The target is the bacillithiol transferase BstA, from the Bacteroidota/Chlorobiota group: MDNLEEKKYPIGKFQHPEKISDEEIVDHIKILKNFPKKLKHLVENLTDEQLDTPYRKGGWKIRQLIHHLADSHMNSFIRFKLALTEENPSIKTFDEKQWAELQDSFSMDIDSSLKILDGLHKRWVYELKCLTNKEFDHTFYHPEKKINISLKENLALYSWHCNHHLAHIKNLIKEKNWK

The starting design is a 65-residue minibinder: MTLEEIMERMTVYERYYFRRYARAGGDPEILDEMAEAVRNGDEAARIYLVNKMANYFGDDDSFFN

Backbone model:
């Protein structure tokens, strides 16, 4: 048992919260606020060879993982705005595995996705700080999961998602002794 | 308008720091100004005051920068 589960889920799987306090919401907002700088610091000086190293056997390269973060977080931000402006809208899902194989994800330099994340998270955090409890209770419908997801649950998910992928990168860097 | 009604009009971020600041014995004049800013819909004052309350705890947030 070669720790594949530990490498795949270094901070554990996301646990769907039954309730989310105001304190937890604020903590999640702080995680989203600080994420782009933490990611940039972690990866900006990696070489192409390092970026093209999978974070685990059978996993994405760090390069693909960074572009995935931009793609996934753009989708989530759009879902926030849809849920705030429409009544329980059905969102368009995306096939993250197929997206990660597209040329920009597989081959492109990471700088553009770091810039996307910087701007996106600034706008996202601004919006999040403007929401009331009632607005955080707005939902969107996830057609693949066949559930309604509240904005506060989606915030918790993406706070975990930030830390989840930071851990993937941090653990590989430590394992390889790159820093 | 009651304080409870004013707090319901706050964002989650504002309400969290308002309560936390009050419980920590924060400046009652700041609390009064925040409640008045919420009551009047004074967005610039709300941003300034919530940052002031958050910074009391060493939270280095440039809110709405």
């Amino acid at each position: 048992m070669d720790n594949l589960e530990e490498k795949k889920y270094p901070i554990g799987k996301f646990q769907h919260p039954e309730k989310i306090s105001d304190e937890e919401i604020v903590d999640h907002i702080k995680i989203l606020k600080n994420f782009p700088k933490k990611l940039k610091h972690l990866v900006e000086n990696l070489t192409d060879e390092q970026l093209d190293t999978p974070y685990r056997k059978g996993g994405w390269k760090i390069r693909q993982l960074i572009h995935h973060l931009a793609d996934s977080h753009m989708n989530s931000f759009i879902r926030f705005k849809l849920a705030l402006t429409e009544e329980n809208p059905s969102i368009k899902t995306f096939d993250e595995k197929q997206w990660a194989e597209l040329q920009d994800s597989f081959s492109m330099d990471i700088d553009s996705s770091l810039k996307i994340l910087d701007g996106l998270h600034k706008r996202w955090v601004y919006e999040l700080k403007c929401l009331t409890n009632k607005e955080f209770d707005h939902t969107f419908y996830h057609p693949e999961k066949k559930i309604n997801i509240s904005l506060k649950e989606n915030l918790a998910l993406y706070s975990w998602h930030c830390n989840h992928h930071l851990a993937h990168i941090k653990n590989l860097i430590k394992e390889k002794n790159w820093k | 308008m009651t304080l409870e009604e004013i707090m319901e009009r706050m964002t989650v971020y504002e309400r969290y720091y308002f309560r936390r600041y009050a419980r920590a014995g924060g400046d009652p004049e700041i609390l009064d100004e925040m409640a008045e800013a919420v009551r009047n819909g004074d967005e610039a004052a709300r941003i300034y005051l919530v940052n002031k309350m958050a910074n009391y705890f060493g939270d280095d947030d440039s809110f709405f920068n």

The site is mostly helical. One stretch of the target presents acidic Asp22 and Glu23, hydrophobic Ile25, Val26 and Ile29, and basic Lys30 and Lys33; another runs from Val125 through a short loop to Phe136. The binder meets them with its second helix, the loop before it, and its C-terminal tail.

Every structure and binding outcome here is computed, not measured. Each candidate adds mutations to the parent, the best binder so far.

## Candidate 1

With Y13D, Y16N and F64D, is binding tighter, looser or the same? Much looser, by prediction.

The binder's Tyr13, Tyr16 and Phe64 together cover target residues including Val26, Tyr126 and Lys129. With small polar groups replacing all three rings, no reliable pose emerges. Lost packing is the likely cause, though no single mutation can be blamed.

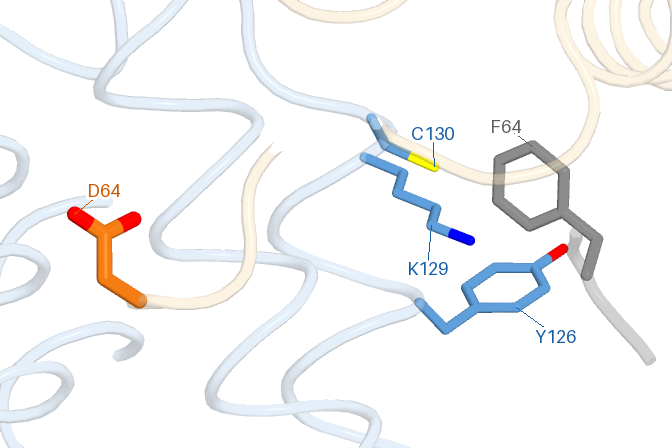
F64D overlaid on the parent's pose near target Tyr126, Lys129 and Cys130, with the old side chain gray, the new one orange and target residues blue. Each close-up shows one of several predicted models, with close polar atoms joined by dashes; the text counts only contacts that most of the models share.

## Candidate 2

Do V12P, I30T and D61F bring a gain, a loss or neither? A predicted gain.

The binder's Asp61 touches only target Lys33, whereas Phe61 lies against Val26, Ile29, Lys30, Lys33 and Lys129, and its backbone hydrogen-bonds to Lys129. Lysine stems are hydrocarbon, so a ring plausibly suits this patch. Pro12 keeps valine's packing but, lacking an amide hydrogen, gives up the backbone bond to target Leu131. Binder position 30 makes no lasting contact. All three mutations pass into the new parent.

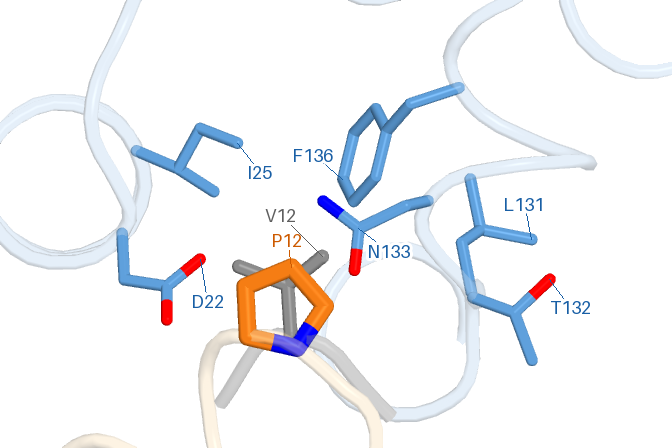
V12P among target Asp22, Ile25, Leu131, Thr132, Asn133 and Phe136.

## Candidate 3

How do M7L, Y13F and R39K affect binding? Unfavourably: it is predicted to suffer.

Binder positions 7 and 39 have no steady hold on the target, and Phe13 rests on target Lys129 as tyrosine does. The binder's Ser62 loses its backbone bond to that lysine while Tyr17 picks up target Val26, but these shifts offer no clear explanation.

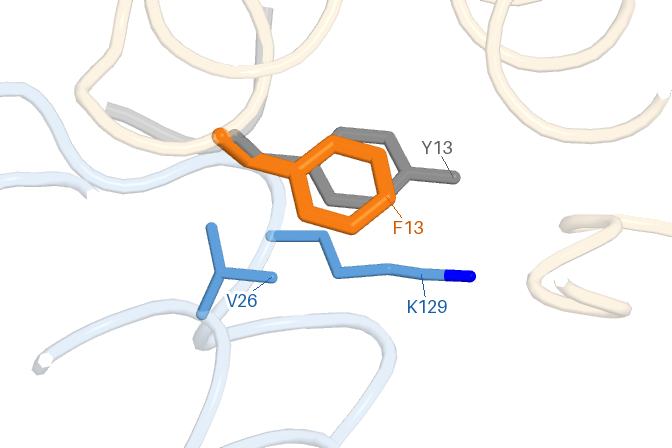
Y13F beside target Val26 and Lys129.

## Candidate 4

What is the verdict on Y13F, R19L and R39K? Looser binding is expected.

The binder's Arg19 forms a salt bridge with target Asp22, which uncharged Leu19 cannot replace. That probably contributes, although the other two mutations also appear in candidate 3, and binder Ser62 again loses its bond.

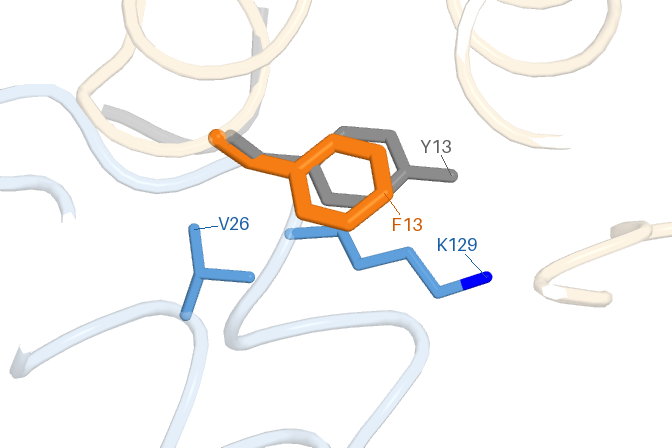
Y13F with target Val26 and Lys129.

## Candidate 5

Are Y13F, R15K and Y17I a gain, a loss or neutral? A large predicted loss.

The binder's Arg15 reaches both Asp22 and Asn133 on the target. Lys15 keeps only the salt bridge, suggesting that arginine's broad, forked tip matters beyond its charge. Ile17 drops a marginal contact with target Lys30, and binder Arg19 also lets go of Asp22.

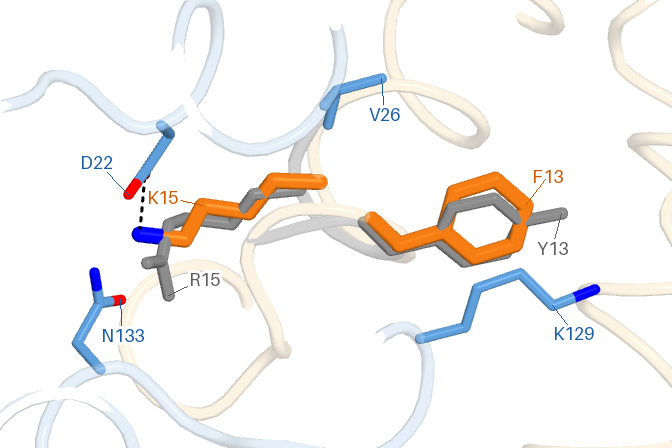
R15K and Y13F near target Asp22, Val26, Lys129 and Asn133.

## Candidate 6

What effect do R15Q, D60E and F61V have? A strongly unfavourable one on modelled binding.

No dependable pose is found. Gln15 lacks the charge to pair with target Asp22, and Val61 is probably too small to span phenylalanine's patch. Binder Asp60 only brushes target Lys33 in the parent, making its replacement a less obvious suspect.

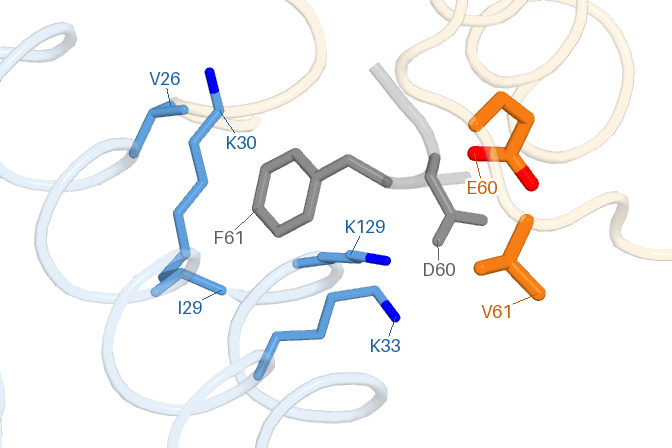
F61V and D60E overlaid on the parent's pose near target Val26, Ile29, Lys30, Lys33 and Lys129.

## Candidate 7

Do Y13F, A54V and F64D tighten binding, loosen it or leave it alone? They are predicted to tighten it.

Phe13 still lies on target Lys129, and binder positions 54 and 64 make no steady contact before or after. Unlike in the starting design, Phe64 has no packing to lose. The benefit may be indirect: binder Asn65 gains a backbone bond to target Lys33, and binder Arg20 no longer crowds the like charge of target Lys30. No one mutation earns the credit, and this candidate becomes the parent.

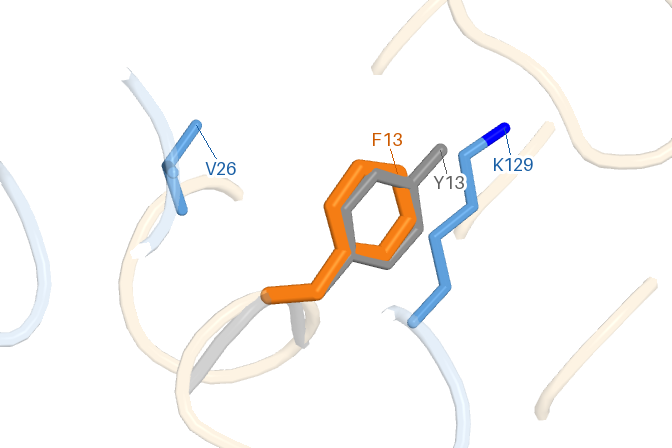
Y13F next to target Val26 and Lys129.

## Candidate 8

Gain, loss or no change for M10Q, D60E and F61R? The prediction is a heavy loss.

Position 10 grazes target Asn133 either way. Arg61 keeps none of phenylalanine's contacts, perhaps because a positive charge is unwelcome among the target's lysines. Binder Glu60 and Asp59 form salt bridges with target Lys129 and Lys30, respectively, but apparently cannot compensate, and binder Arg19 loses its own.

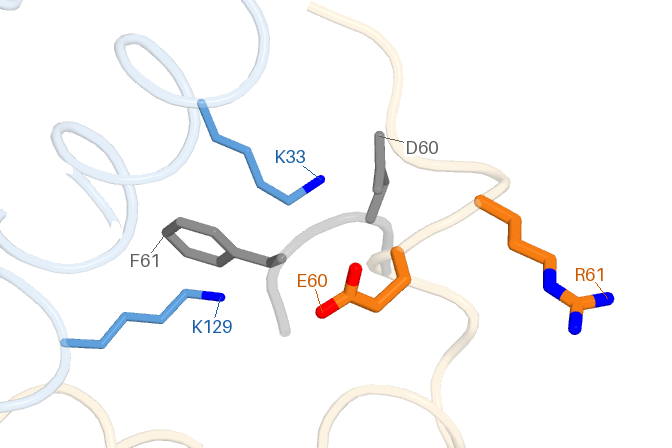
F61R and D60E near target Lys33 and Lys129, with the old binder overlaid on the new pose.

## Candidate 9

How does binding respond to P12M, F13A and D60N? It is predicted to suffer badly.

Met12 restores the backbone bond to target Leu131 and reaches Val26, but leaves Thr132 and Asn133; binder Arg15 loses Asn133 too. Ala13 scarcely reaches target Lys129, while Asn60 settles against Lys33. A long side chain at 12 and a missing ring at 13 may both disturb the helix's seating.

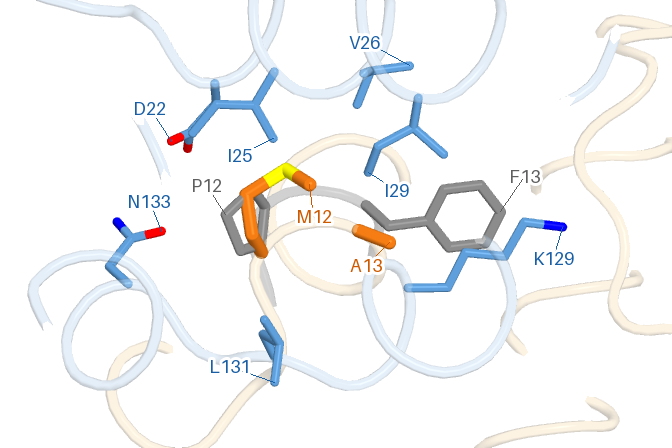
P12M and F13A near target Asp22, Ile25, Val26, Lys129, Leu131 and Asn133.

## Candidate 10

Tighter, looser or unchanged with F13Y, R19K and F63I? Looser, as computed.

Tyr13 keeps the contact with target Lys129. Lys19, though positive, fails to hold target Asp22, and Ile63 retains Tyr126 and Lys129 but misses Cys130. New salt bridges from binder Asp59 and Asp60 to target lysines seem not to repay these losses.

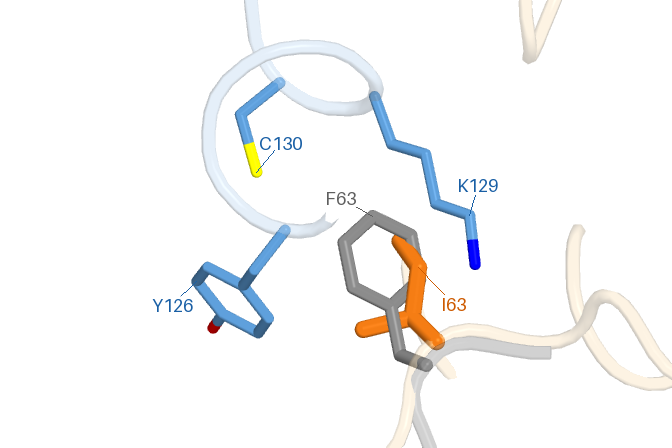
F63I against target Tyr126, Lys129 and Cys130.

## Candidate 11

Do M10H, F61K and F63V count as a gain, a loss or neutral? A severe predicted loss.

The complex has no trustworthy pose. Binder Met10 is peripheral, but the two phenylalanines supply the tail's packing. Lys61 would bring positive charge to the target's lysines, and Val63 would likely cover less of target Tyr126 and Cys130.

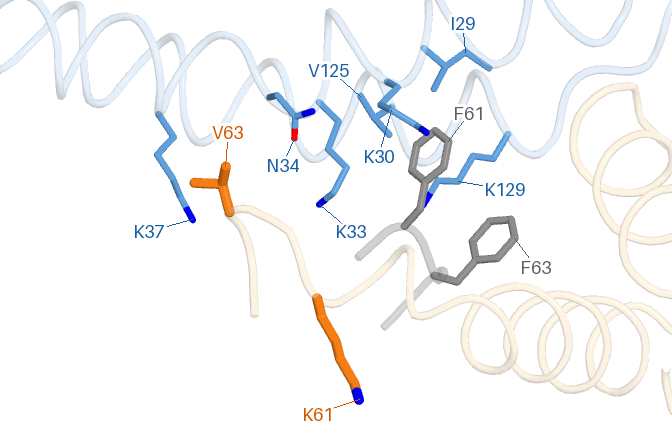
F61K and F63V overlaid on the parent's pose near target Ile29, Lys30, Lys33, Val125 and Lys129.

## Candidate 12

What do T11N, P12L and Y16S do to binding? They are expected to weaken it greatly.

In the parent, Thr11 hydrogen-bonds to the backbone of target Lys129, Pro12 nestles by Ile25 and Phe136, and Tyr16 covers Glu23 and Val26. The candidate finds no convincing pose, plausibly because three close-fitting neighbours change shape at once.

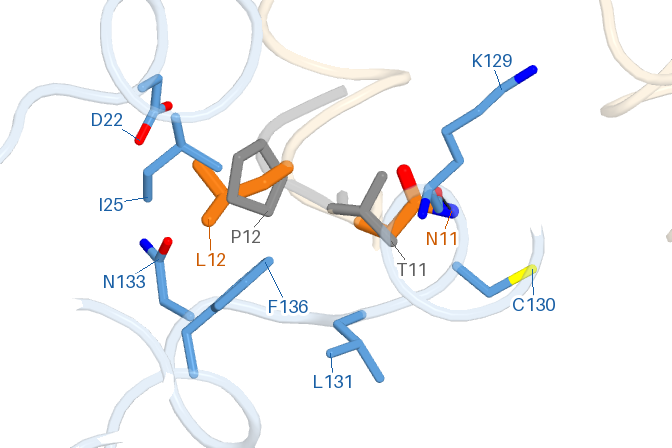
P12L and T11N near target Asp22, Ile25, Lys129, Cys130, Leu131 and Phe136.

## Candidate 13

Is the grip tighter, looser or the same after F13L, R15H and D60R? Far looser, in the prediction.

There is no reliable pose to inspect. His15 is shorter than arginine and mostly uncharged, so it is unlikely to link target Asp22 and Asn133. Leu13 removes the ring from target Lys129, and Arg60 may be repelled by target Lys33.

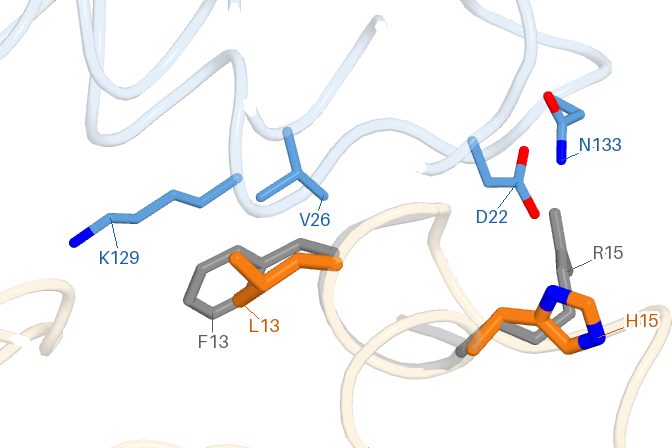
F13L and R15H near target Asp22, Val26, Lys129 and Asn133.

## Candidate 14

Where do T11E, F13L and F61Y fall: gain, loss or neutral? A large loss is predicted.

Again the pose is uncertain. Glu11 puts a long, charged group where threonine fits against target Cys130 and Leu131, Leu13 gives up a ring, and Tyr61 adds a hydroxyl to a largely hydrocarbon patch. Any of these could contribute, so tyrosine alone remains untested.

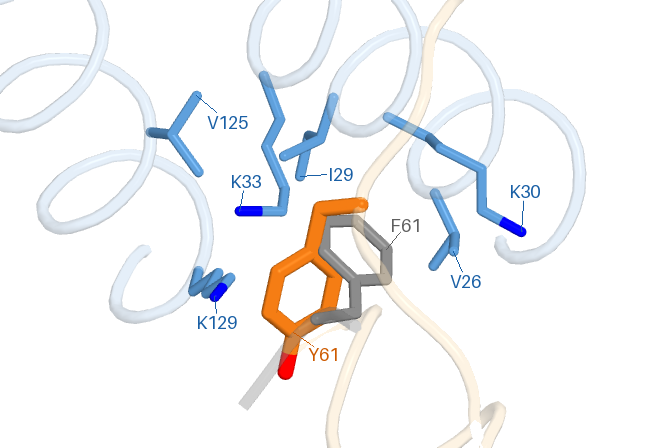
F61Y overlaid on the parent's pose near target Val26, Ile29, Lys30, Lys33, Val125 and Lys129.

## Candidate 15

Are I47W, F61W and F63E favourable, unfavourable or neutral? Very unfavourable for predicted binding.

Trp47 packs against target Tyr126, which isoleucine only skims, and against Lys129. Trp61 extends phenylalanine's coverage to target Val125. Yet Glu63 trades all its packing for a backbone bond to target Lys122, and binder residues 61 and 62 lose their backbone bonds to Lys129. Extra bulk apparently cannot make up for a disturbed tail.

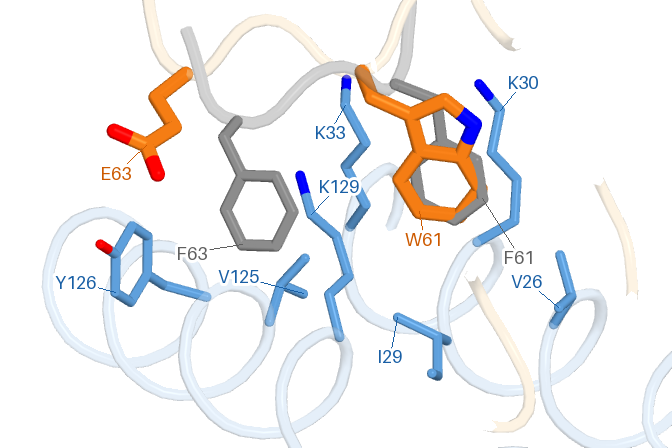
F61W and F63E near target Val26, Ile29, Lys30, Lys33, Val125, Tyr126 and Lys129.

## What the target asks of a binder

The best design is candidate 7, which carries V12P, Y13F, I30T, A54V, D61F and F64D and is predicted, with a confident interface, to bind far better than the starting design: MTLEEIMERMTPFERYYFRRYARAGGDPETLDEMAEAVRNGDEAARIYLVNKMVNYFGDDFSFDN

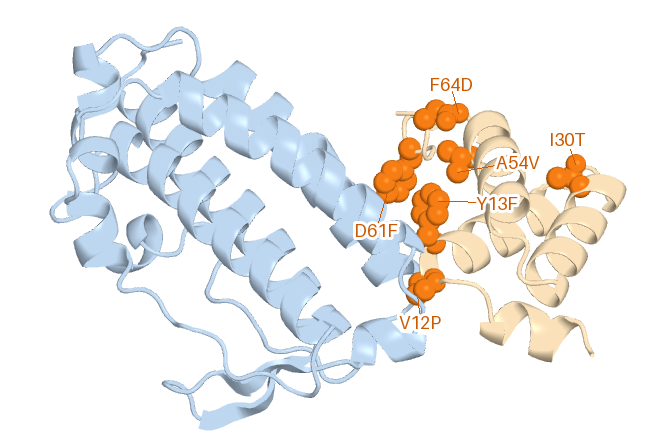
The final complex, with the target pale blue, the binder pale orange and side chains that differ from the start as orange spheres.

Because mutations come in threes, each positional preference is an inference. In and just before the binder's second helix, the predictions favour Thr11 against the target's backbone, a compact residue such as Pro12 by target Ile25 and Phe136, and aromatic rings at 13 and 16 over target Lys129 and Val26. They favour arginines at 15 and 19 facing target Asp22, with Arg15 also reaching Asn133.

In the tail, they favour Phe61 across target Val26, Ile29 and the lysine stems, and Phe63 on target Tyr126, Lys129 and Cys130. Backbone bonds from binder residues 61 and 62 to target Lys129, and from 65 to target Lys33, complete the interface.

The predictions argue against shrinking these rings, placing charge at 61 or 63, or exchanging either arginine, even for lysine. New salt bridges to the target's lysines never rescue a candidate that gives up ring packing.